Nanobody edits against the regulatory protein RecX

An arginine on one of the target's helices stands out at this site, flanked by an aromatic ring and acidic side chains from the binder. The target is RecX from an unclassified Acidobacteriota bacterium, possibly a single domain of it. Every structure and effect here comes from computer prediction, and none is confirmed by experiment.

Target: MNEIYGHALKLLSARDYTVAKLREKLEAKFGRVPDEVLDRLIRKRFLDDRRFAENYVDKRKNRGAVALREELLARGVEADLAGEILAGSGWPSLPDAVKAKMNDWNLRAPLQSRDAGRLFRALLRLGYDEDAIREEIERLEQ

Starting nanobody: QVQLVESGGGLVQVGGSLRLSCVVSGSGFRNSFMGWYRQAPGKRREMVADISYSGNAEYAGSVKGRFTISRDNAKKTSYLQMNNVKPEDTGVYYCRLLSSTDYWGQGTQVTVSS

Modelled complex:
């Protein structure tokens, strides 16, 4: 109990974890981890999946909501929580994201093929829908 | 959004029993504590019981042995079974979901009468 709890505090001093990922890390080192260790960490607010998800998203808004959802789930944030956090984070619509990228890259319609391709890949990486991106870019190539 | 809705409050005679329920809607239920707190007029809100997602419960000394907290994780619901109630158990009972932002219900009145 105390050895596992002490190690958990050491891990948490270096970075934040979800409950699931800290359990996984502790189990890899110690085998079975009593629920009381994690409950104590949660009660003391050293572990908090909502805080983890909020901070994770706040620092990475350049990645887009779709990609971030996958990242949150992979890190042990439950699906309902990931959905709520991402919905509340104020993501730009695809038209607004396109406008921002064109402004940042000093692009003007009609787009040349090289710029259209570059813009397409950037928006896809942000997690916007491929068909919606294609429709927007085709409009801009006219 | 997380919302907590209490039910089951009302009038109960000294020595009687009452069961409070709290249904959580929204996210954040997993890996959280559910708690019950109470407040009499002019007094601060005090913990009655809480329970971890794994089912580990803690109780205020004044209710230990008389009250039982439980949770049904599939229904996102916490229960407070109040047995052998006393006049000092009178107050507004609040459900709590412990998170980085504490979530509270609106409260349900429990009145113990002689």
């Amino acid at each position: 109990m105390n050895e596992i709890y002490g190690h958990a505090l050491k891990l948490l001093s270096a970075r934040d974890y979800t409950v699931a990922k800290l359990r996984e890390k502790l189990e890899a080192k110690f085998g079975r981890v009593p629920d009381e260790v994690l409950d104590r960490l949660i009660r003391k607010r050293f572990l908090d999946d909502r805080r983890f998800a909020e901070n994770y998203v706040d620092k990475r808004k350049n990645r887009g909501a779709v990609a971030l959802r996958e990242e949150l789930l992979a890190r042990g944030v439950e699906a309902d929580l990931a959905g709520e956090i991402l919905a509340g984070s104020g993501w730009p619509s695809l038209p607004d994201a396109v406008k921002a990228k064109m402004n940042d890259w000093n692009l003007r319609a009609p787009l040349q093929s090289r710029d259209a391709g570059r813009l397409f890949r950037a928006l896809l990486r942000l997690g916007y829908d491929e068909d919606a991106i294609r429709e927007e870019i085709e409009r801009l190539e006219q | 959004q997380v919302q907590l809705v209490e039910s089951g409050g009302g009038l109960v005679q000294v020595g009687g029993s009452l069961r409070l329920s709290c249904v959580v809607s929204g996210s954040g239920f997993r890996n959280s504590f559910m708690g019950w707190y109470r407040q009499a007029p002019g007094k601060r809100r005090e913990m009655v019981a809480d329970i971890s997602y794994s089912g580990n419960a803690e109780y205020a000394g004044s209710v230990k042995g008389r009250f039982t907290i439980s949770r049904d994780n599939a229904k996102k619901t916490s229960y407070l079974q109040m047995n052998n109630v006393k006049p000092e158990d009178t107050g507004v009972y609040y459900c709590r979901l412990l998170s980085s932002t504490d979530y509270w219900g609106q409260g349900t009145q429990v009145t113990v009468s002689s």

Numbering is sequential along each chain, without an antibody scheme. The arginine is target Arg43, met by binder Phe33, Asp50 and Glu58. The binder's CDR1 also reaches target Arg50 and Glu84, CDR2 faces Asp39, and CDR3 follows the loop bearing Arg45 and Asp48. Each mutant is built on and compared with the incumbent, the best design so far.

Mutant 1. The glutamate 58 to proline mutation compromises predicted affinity for the target. Binder Glu58, in CDR2, lies against target Arg43 and forms a salt bridge with it. Proline removes the charge and constrains the backbone, and either could matter. The mutant has no reliable placement and is dropped.

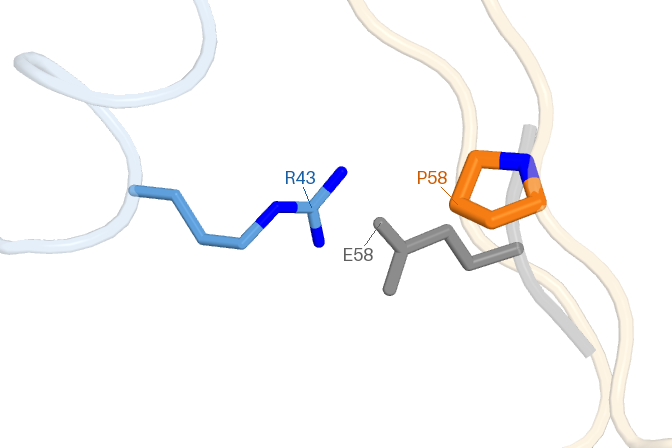
Glutamate 58 to proline beside target Arg43, with the old side chain gray, the new one orange and target residues blue. These views use one predicted model apiece and draw its polar contacts as dashes; the text counts only contacts that most of the models share.

Mutant 2. With phenylalanine 29 to tyrosine, the predicted association seems to improve. Neither ring holds a steady target contact from this CDR1 position, so the contacts do not explain the gain. Tyr29 enters the incumbent.

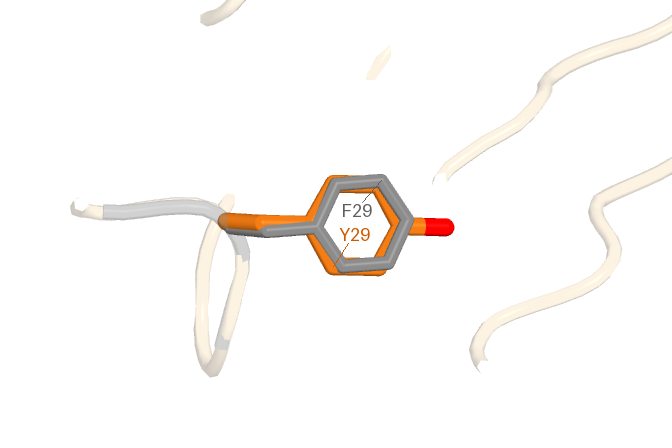
Phenylalanine 29 to tyrosine, with no target residue near enough to draw.

Mutant 3. Predicted binding after glycine 28 to phenylalanine, aspartate 50 to tryptophan, leucine 98 to glutamate and aspartate 102 to arginine: greatly reduced, tentatively. The edits remove the salt bridges from binder Asp50 to target Arg43 and from binder Asp102 to target Arg45. They also add a ring where glycine grazes target Arg50 and Leu81. Lost charge pairing and crowding are plausible causes, but no dependable pose emerges. The incumbent stays.

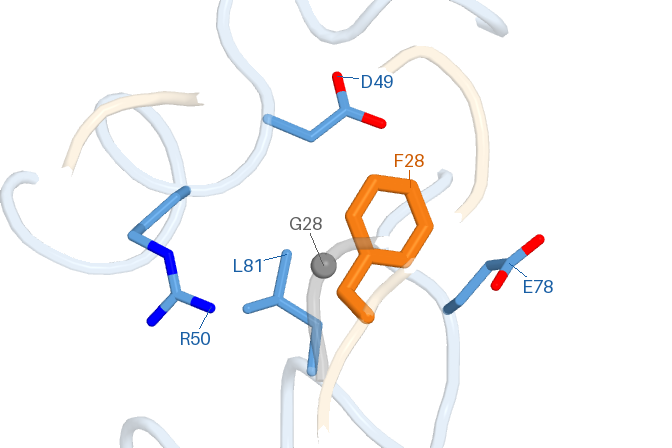
Glycine 28 to phenylalanine near target Asp49, Arg50, Glu78 and Leu81.

Mutant 4. According to the structural model, serine 32 to asparagine with tyrosine 103 to phenylalanine increases binding. In CDR1, Asn32 brushes target Ile42, where serine has no steady contact. In CDR3, Phe103 still rests against target Arg50 but gives up the tyrosine's hydrogen bond, which therefore appears dispensable. Both edits carry forward, with their separate shares unknown.

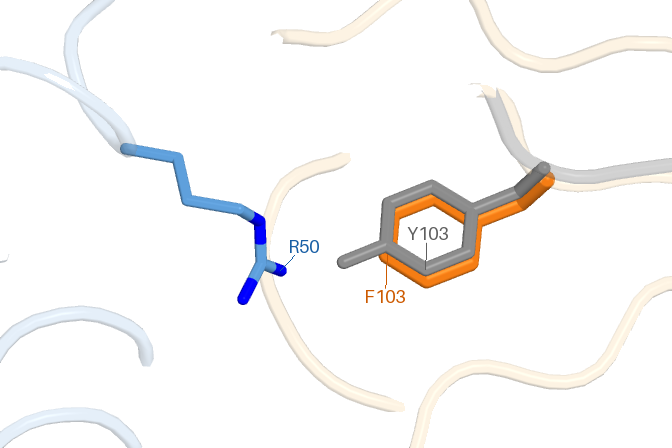
Tyrosine 103 to phenylalanine beside target Arg50.

Mutant 5. Serine 54 to arginine with serine 99 to proline weakens predicted affinity. Binder Arg54 trades a hydrogen bond to target Asp39 for salt bridges with Asp35 and Asp39, but approaches the like-charged Arg23. Binder Pro99 nestles against target Ile42, Arg45 and Asp48, yet the backbone hydrogen bonds from position 99 to Arg45 and from binder Ser100 to Asp48 vanish. These losses may outweigh the new charge pairs. Neither edit is kept.

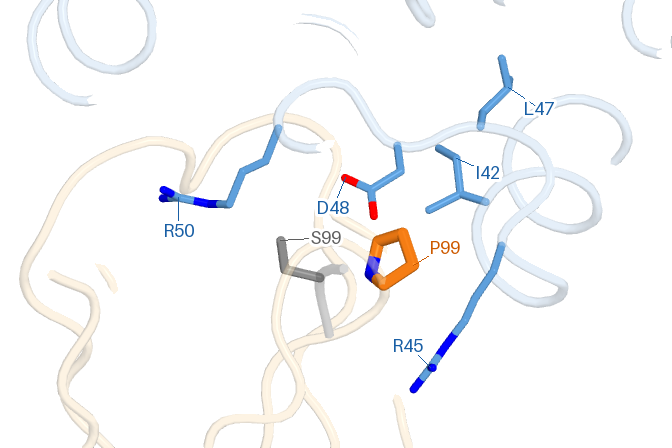
Serine 99 to proline among target Ile42, Arg45, Leu47, Asp48 and Arg50.

Mutant 6. With asparagine 32 to serine, leucine 98 to tryptophan, serine 99 to glycine and phenylalanine 103 to tyrosine, the modelled association seems to deteriorate sharply. Binder Trp98 leans on target Arg43 instead of Arg45, and Gly99 loses the backbone bond to Arg45. Binder Ser100 gains a backbone bond to target Arg50, but binder Tyr103 loses contact and Ser27 lets go of Arg50 and Leu81. The disturbance seems to spread beyond the edited positions, and the incumbent stands.

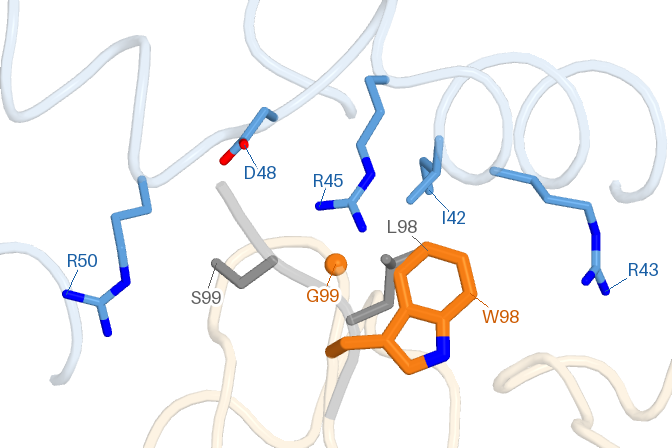
Leucine 98 to tryptophan and serine 99 to glycine near target Ile42, Arg43, Arg45, Asp48 and Arg50.

Mutant 7. Predicted binding after asparagine 31 to aspartate, aspartate 50 to asparagine, asparagine 56 to arginine and leucine 98 to isoleucine: reduced, tentatively. The nanobody adopts a different pose, with Arg56 at target Leu12 and Asp16, and Ile98 against target Leu9 and Phe46. Binder Asp31 no longer bonds to target Asp49, and Asn50 cannot form the salt bridge to Arg43. The altered charges may disfavor the original site. The mutant is set aside.

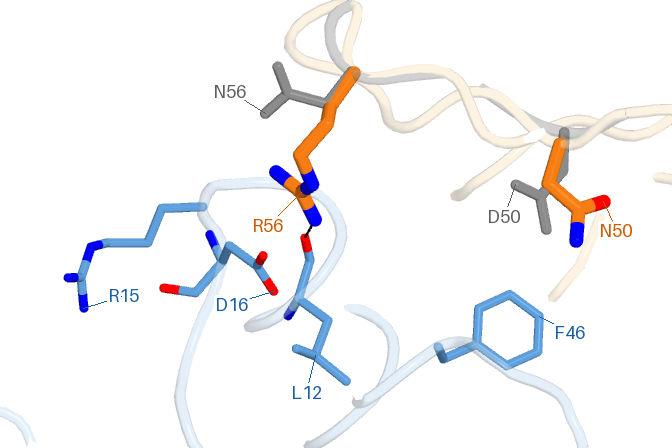
Asparagine 56 to arginine and aspartate 50 to asparagine near target Leu12, Arg15, Asp16 and Phe46, with the old binder laid onto the new pose.

Mutant 8. In the model, arginine 30 to lysine, serine 52 to alanine, asparagine 56 to alanine and leucine 98 to glutamine together increase binding. Binder Lys30 keeps the contact with target Glu78. Both CDR2 alanines surrender hydrogen bonds to target Asp39, though Ala52 still sits against it. Binder Gln98 stays alongside target Arg45 and adds a hydrogen bond to the backbone of Ile42, which leucine's side chain cannot make. That bond may help, but no edit is isolated. All four join the incumbent.

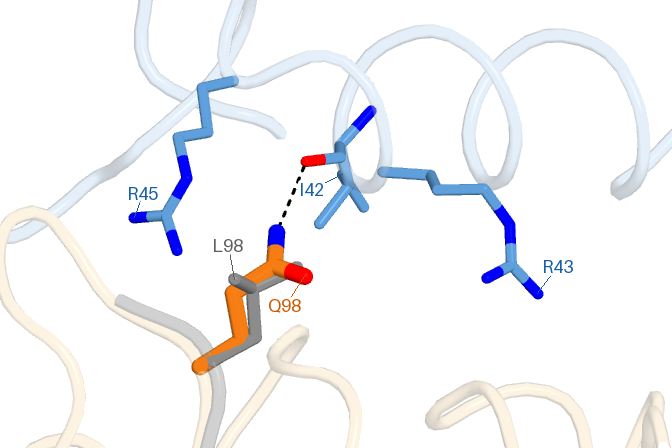
Leucine 98 to glutamine beside target Ile42, Arg43 and Arg45.

Mutant 9. Phenylalanine 33 to glutamate with alanine 52 to isoleucine severely compromises predicted affinity. Binder Phe33 covers target Asp39, Ile42 and Arg43. Glutamate would replace that broad surface with a negative charge near Asp39, while isoleucine could crowd the same residue. The model cannot place this mutant with confidence, and it is discarded.

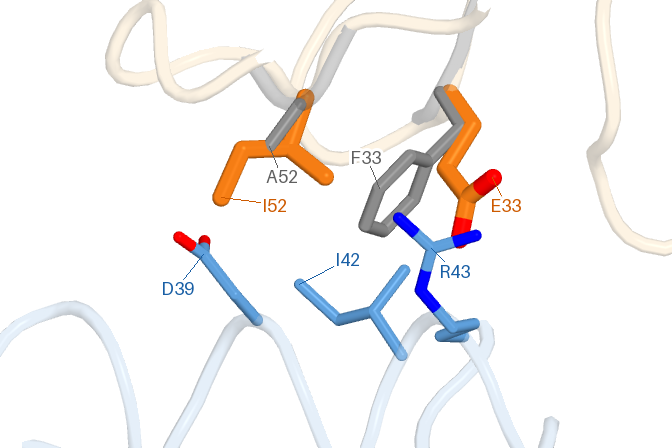
Phenylalanine 33 to glutamate and alanine 52 to isoleucine, laid onto the earlier pose near target Asp39, Ile42 and Arg43.

Mutant 10. With asparagine 31 to leucine, phenylalanine 33 to leucine, aspartate 102 to asparagine and phenylalanine 103 to tryptophan, the predicted association seems to deteriorate greatly. Binder Leu31 cannot offer asparagine's hydrogen bond to target Asp49, Leu33 is smaller than the ring, and Asn102 lacks the charge that pairs with target Arg45. No trustworthy pose remains to show which matters most. The incumbent stays.

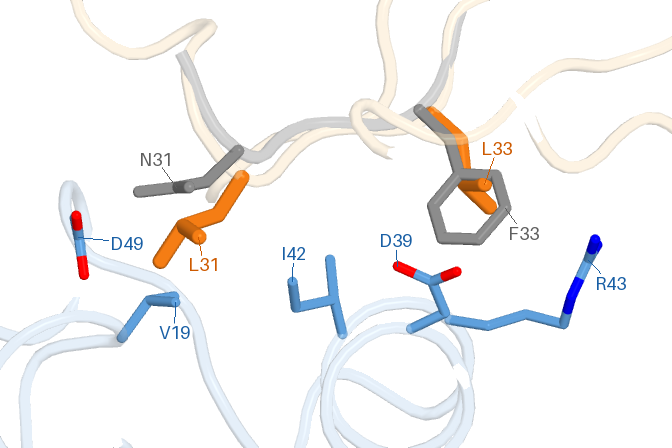
Asparagine 31 to leucine and phenylalanine 33 to leucine, laid onto the earlier pose near target Val19, Asp39, Ile42, Arg43 and Asp49.

Mutant 11. Predicted binding after alanine 56 to arginine: unchanged, tentatively. Binder Ala56 only skims target Asp39, whereas arginine forms a salt bridge with it and lies along Glu36. The cost of ordering and desolvating a long side chain may cancel the benefit. Ala56 is retained.

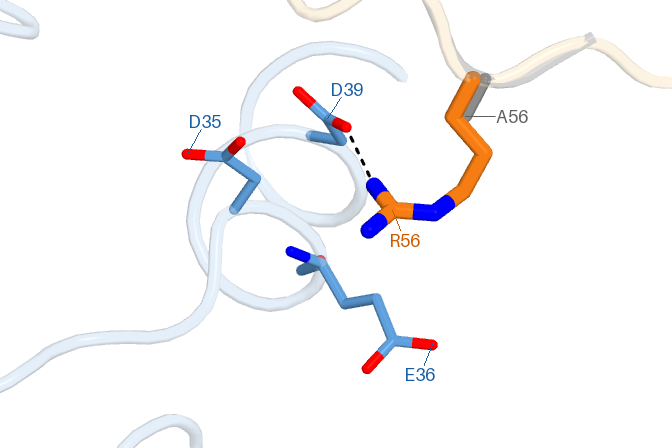
Alanine 56 to arginine near target Asp35, Glu36 and Asp39.

Mutant 12. According to the model, serine 27 to threonine, phenylalanine 33 to alanine, serine 54 to threonine and serine 100 to isoleucine decrease binding greatly. The binder's serines hydrogen-bond to target Arg50 and Glu84 (Ser27), Asp39 (Ser54) and Asp48 (Ser100, through backbone). Branched replacements may fit poorly, and Ala33 removes the ring over target Ile42 and Arg43. The pose becomes uncertain, and nothing carries forward.

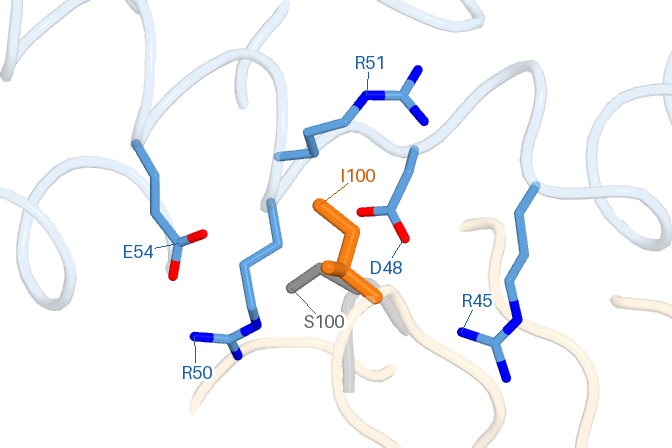
Serine 100 to isoleucine, laid onto the earlier pose near target Arg45, Asp48, Arg50, Arg51 and Glu54.

Mutant 13. Serine 27 to glutamine, phenylalanine 33 to tyrosine, alanine 56 to asparagine and serine 99 to arginine together cut predicted affinity sharply. Binder Ser27 fits against target Asp80, Leu81 and Glu84, where glutamine may be too long. Binder Arg99 would bring positive charge to target Arg45 and Arg50, both bonded to the serine it replaces. Without a reliable pose these remain conjectures, and the incumbent holds.

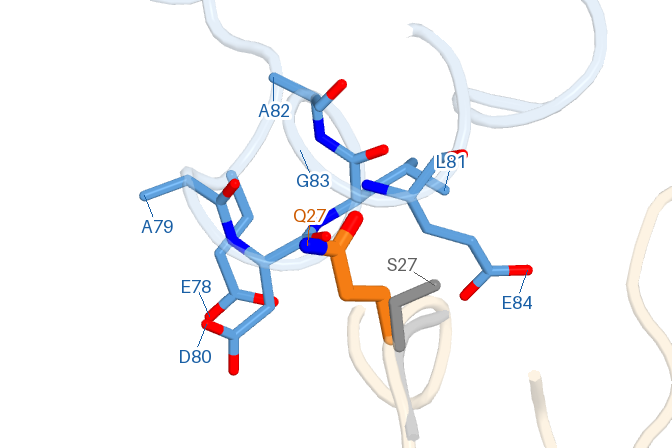
Serine 27 to glutamine, laid onto the earlier pose beside the target stretch from Glu78 to Glu84.

Mutant 14. With phenylalanine 33 to tryptophan and phenylalanine 103 to tyrosine, the predicted association seems to hold. Binder Trp33 covers the same target residues as phenylalanine and adds a hydrogen bond to the backbone of Asp39. Binder Tyr103 regains its bond to target Arg50. The larger ring appears to fit, but the added bonds bring no net gain, so both phenylalanines stay.

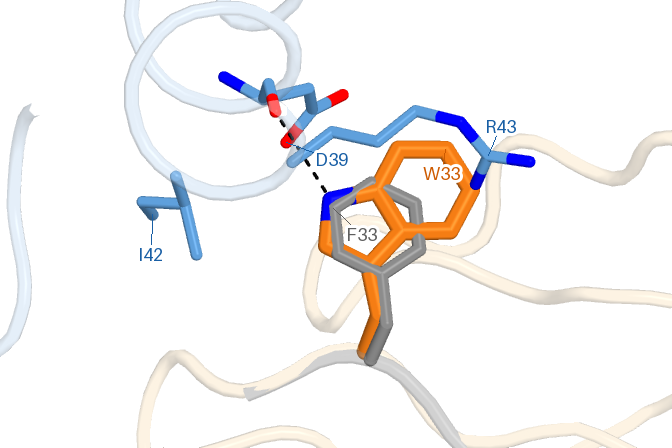
Phenylalanine 33 to tryptophan against target Asp39, Ile42 and Arg43.

Mutant 15. Predicted binding after phenylalanine 33 to leucine and serine 100 to lysine: reduced, tentatively. Binder Lys100 preserves the contacts with target Asp48 and Arg51 and adds a salt bridge to Glu54. Binder Leu33 touches only target Arg43, leaving Asp39 and Ile42. That lost coverage is the likelier cause, though lysine is not tested alone. Neither edit is kept.

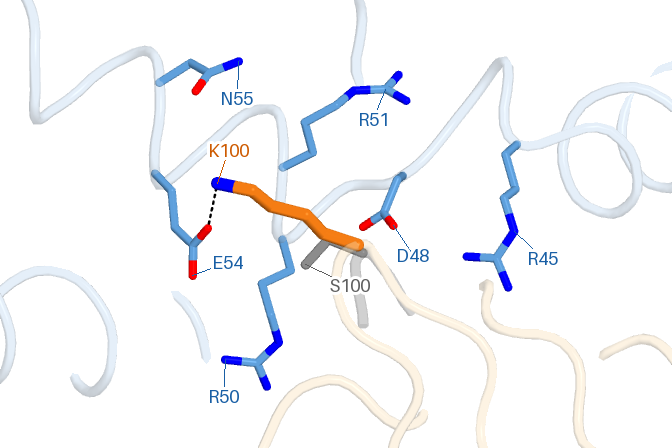
Serine 100 to lysine near target Arg45, Asp48, Arg50, Arg51, Glu54 and Asn55.

Mutant 16. In the model, lysine 30 to arginine, asparagine 32 to serine, alanine 56 to asparagine and glutamine 98 to leucine decrease binding. All restore starting residues. Binder Asn56 recovers its hydrogen bond to target Asp39, while Leu98 lies against target Arg43 and Arg45 without bonding to the Ile42 backbone. This fits a useful role for Gln98 without proving one. The incumbent stays.

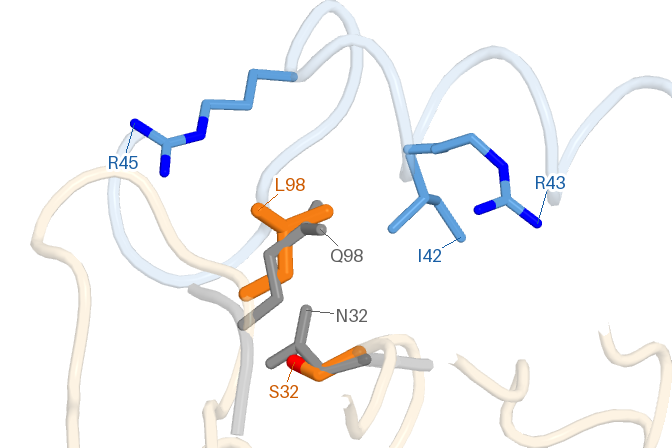
Glutamine 98 to leucine and asparagine 32 to serine near target Ile42, Arg43 and Arg45.

Mutant 17. Glutamine 98 to aspartate with serine 99 to lysine badly compromises predicted affinity. Binder Asp98 gains a salt bridge to target Arg45 but sits near Asp48, and Lys99 approaches target Arg43, so each meets its own charge. The old hydrogen bonds at both positions disappear, as do backbone bonds from binder Ser27 to target Arg50 and from binder Ser100 to target Asp48. Repulsion may unseat the loop, and the mutant is dropped.

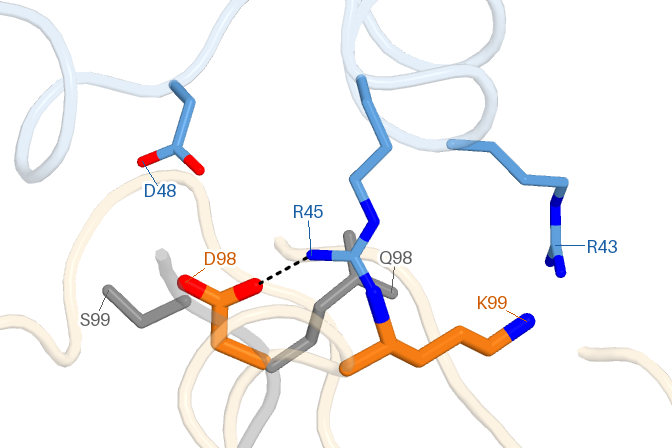
Serine 99 to lysine and glutamine 98 to aspartate near target Arg43, Arg45 and Asp48, with the old binder laid onto the new pose.

The best design overall is mutant 8, which carries Tyr29, Lys30, Asn32, Ala52, Ala56, Gln98 and Phe103. It is predicted to bind far better than the start, with a confidently modelled interface.

Final nanobody: QVQLVESGGGLVQVGGSLRLSCVVSGSGYKNNFMGWYRQAPGKRREMVADIAYSGAAEYAGSVKGRFTISRDNAKKTSYLQMNNVKPEDTGVYYCRLQSSTDFWGQGTQVTVSS

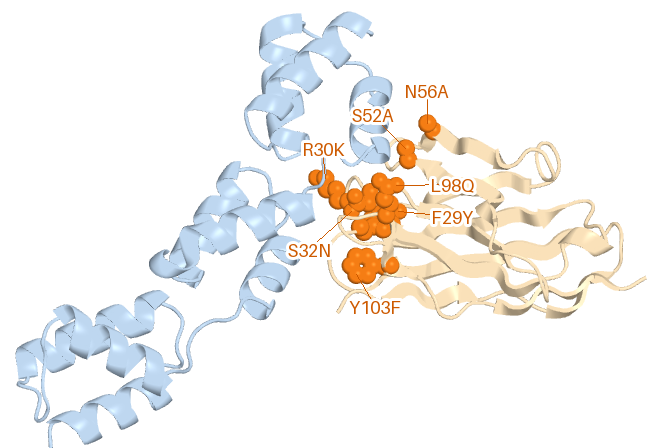
The whole final complex, with the target pale blue, the binder pale orange and side chains that differ from the start as orange spheres.

For this target, the predictions favor phenylalanine at binder position 33, spanning target Asp39, Ile42 and Arg43, with tryptophan apparently tolerated. They favor acids at binder positions 50 and 58 for target Arg43, and at 102 for Arg45. Small serines suit binder positions 27, 54, 99 and 100, bonding to target Arg50, Glu84, Asp39, Arg45 and Asp48. The favored binder also has Asn31 facing target Asp49, neutral Gln98 reaching the Ile42 backbone, a ring at 103 against Arg50, and Tyr29, whose benefit is unexplained.

The predictions argue against losing those acids, shrinking the ring at 33, placing charge at 98 or 99, or disturbing the backbone bonds of CDR3. Most of this evidence comes from combined edits, so single positions remain uncertain. On a surface of interleaved acids and bases, an extra salt bridge or hydrogen bond does not by itself promise better predicted binding.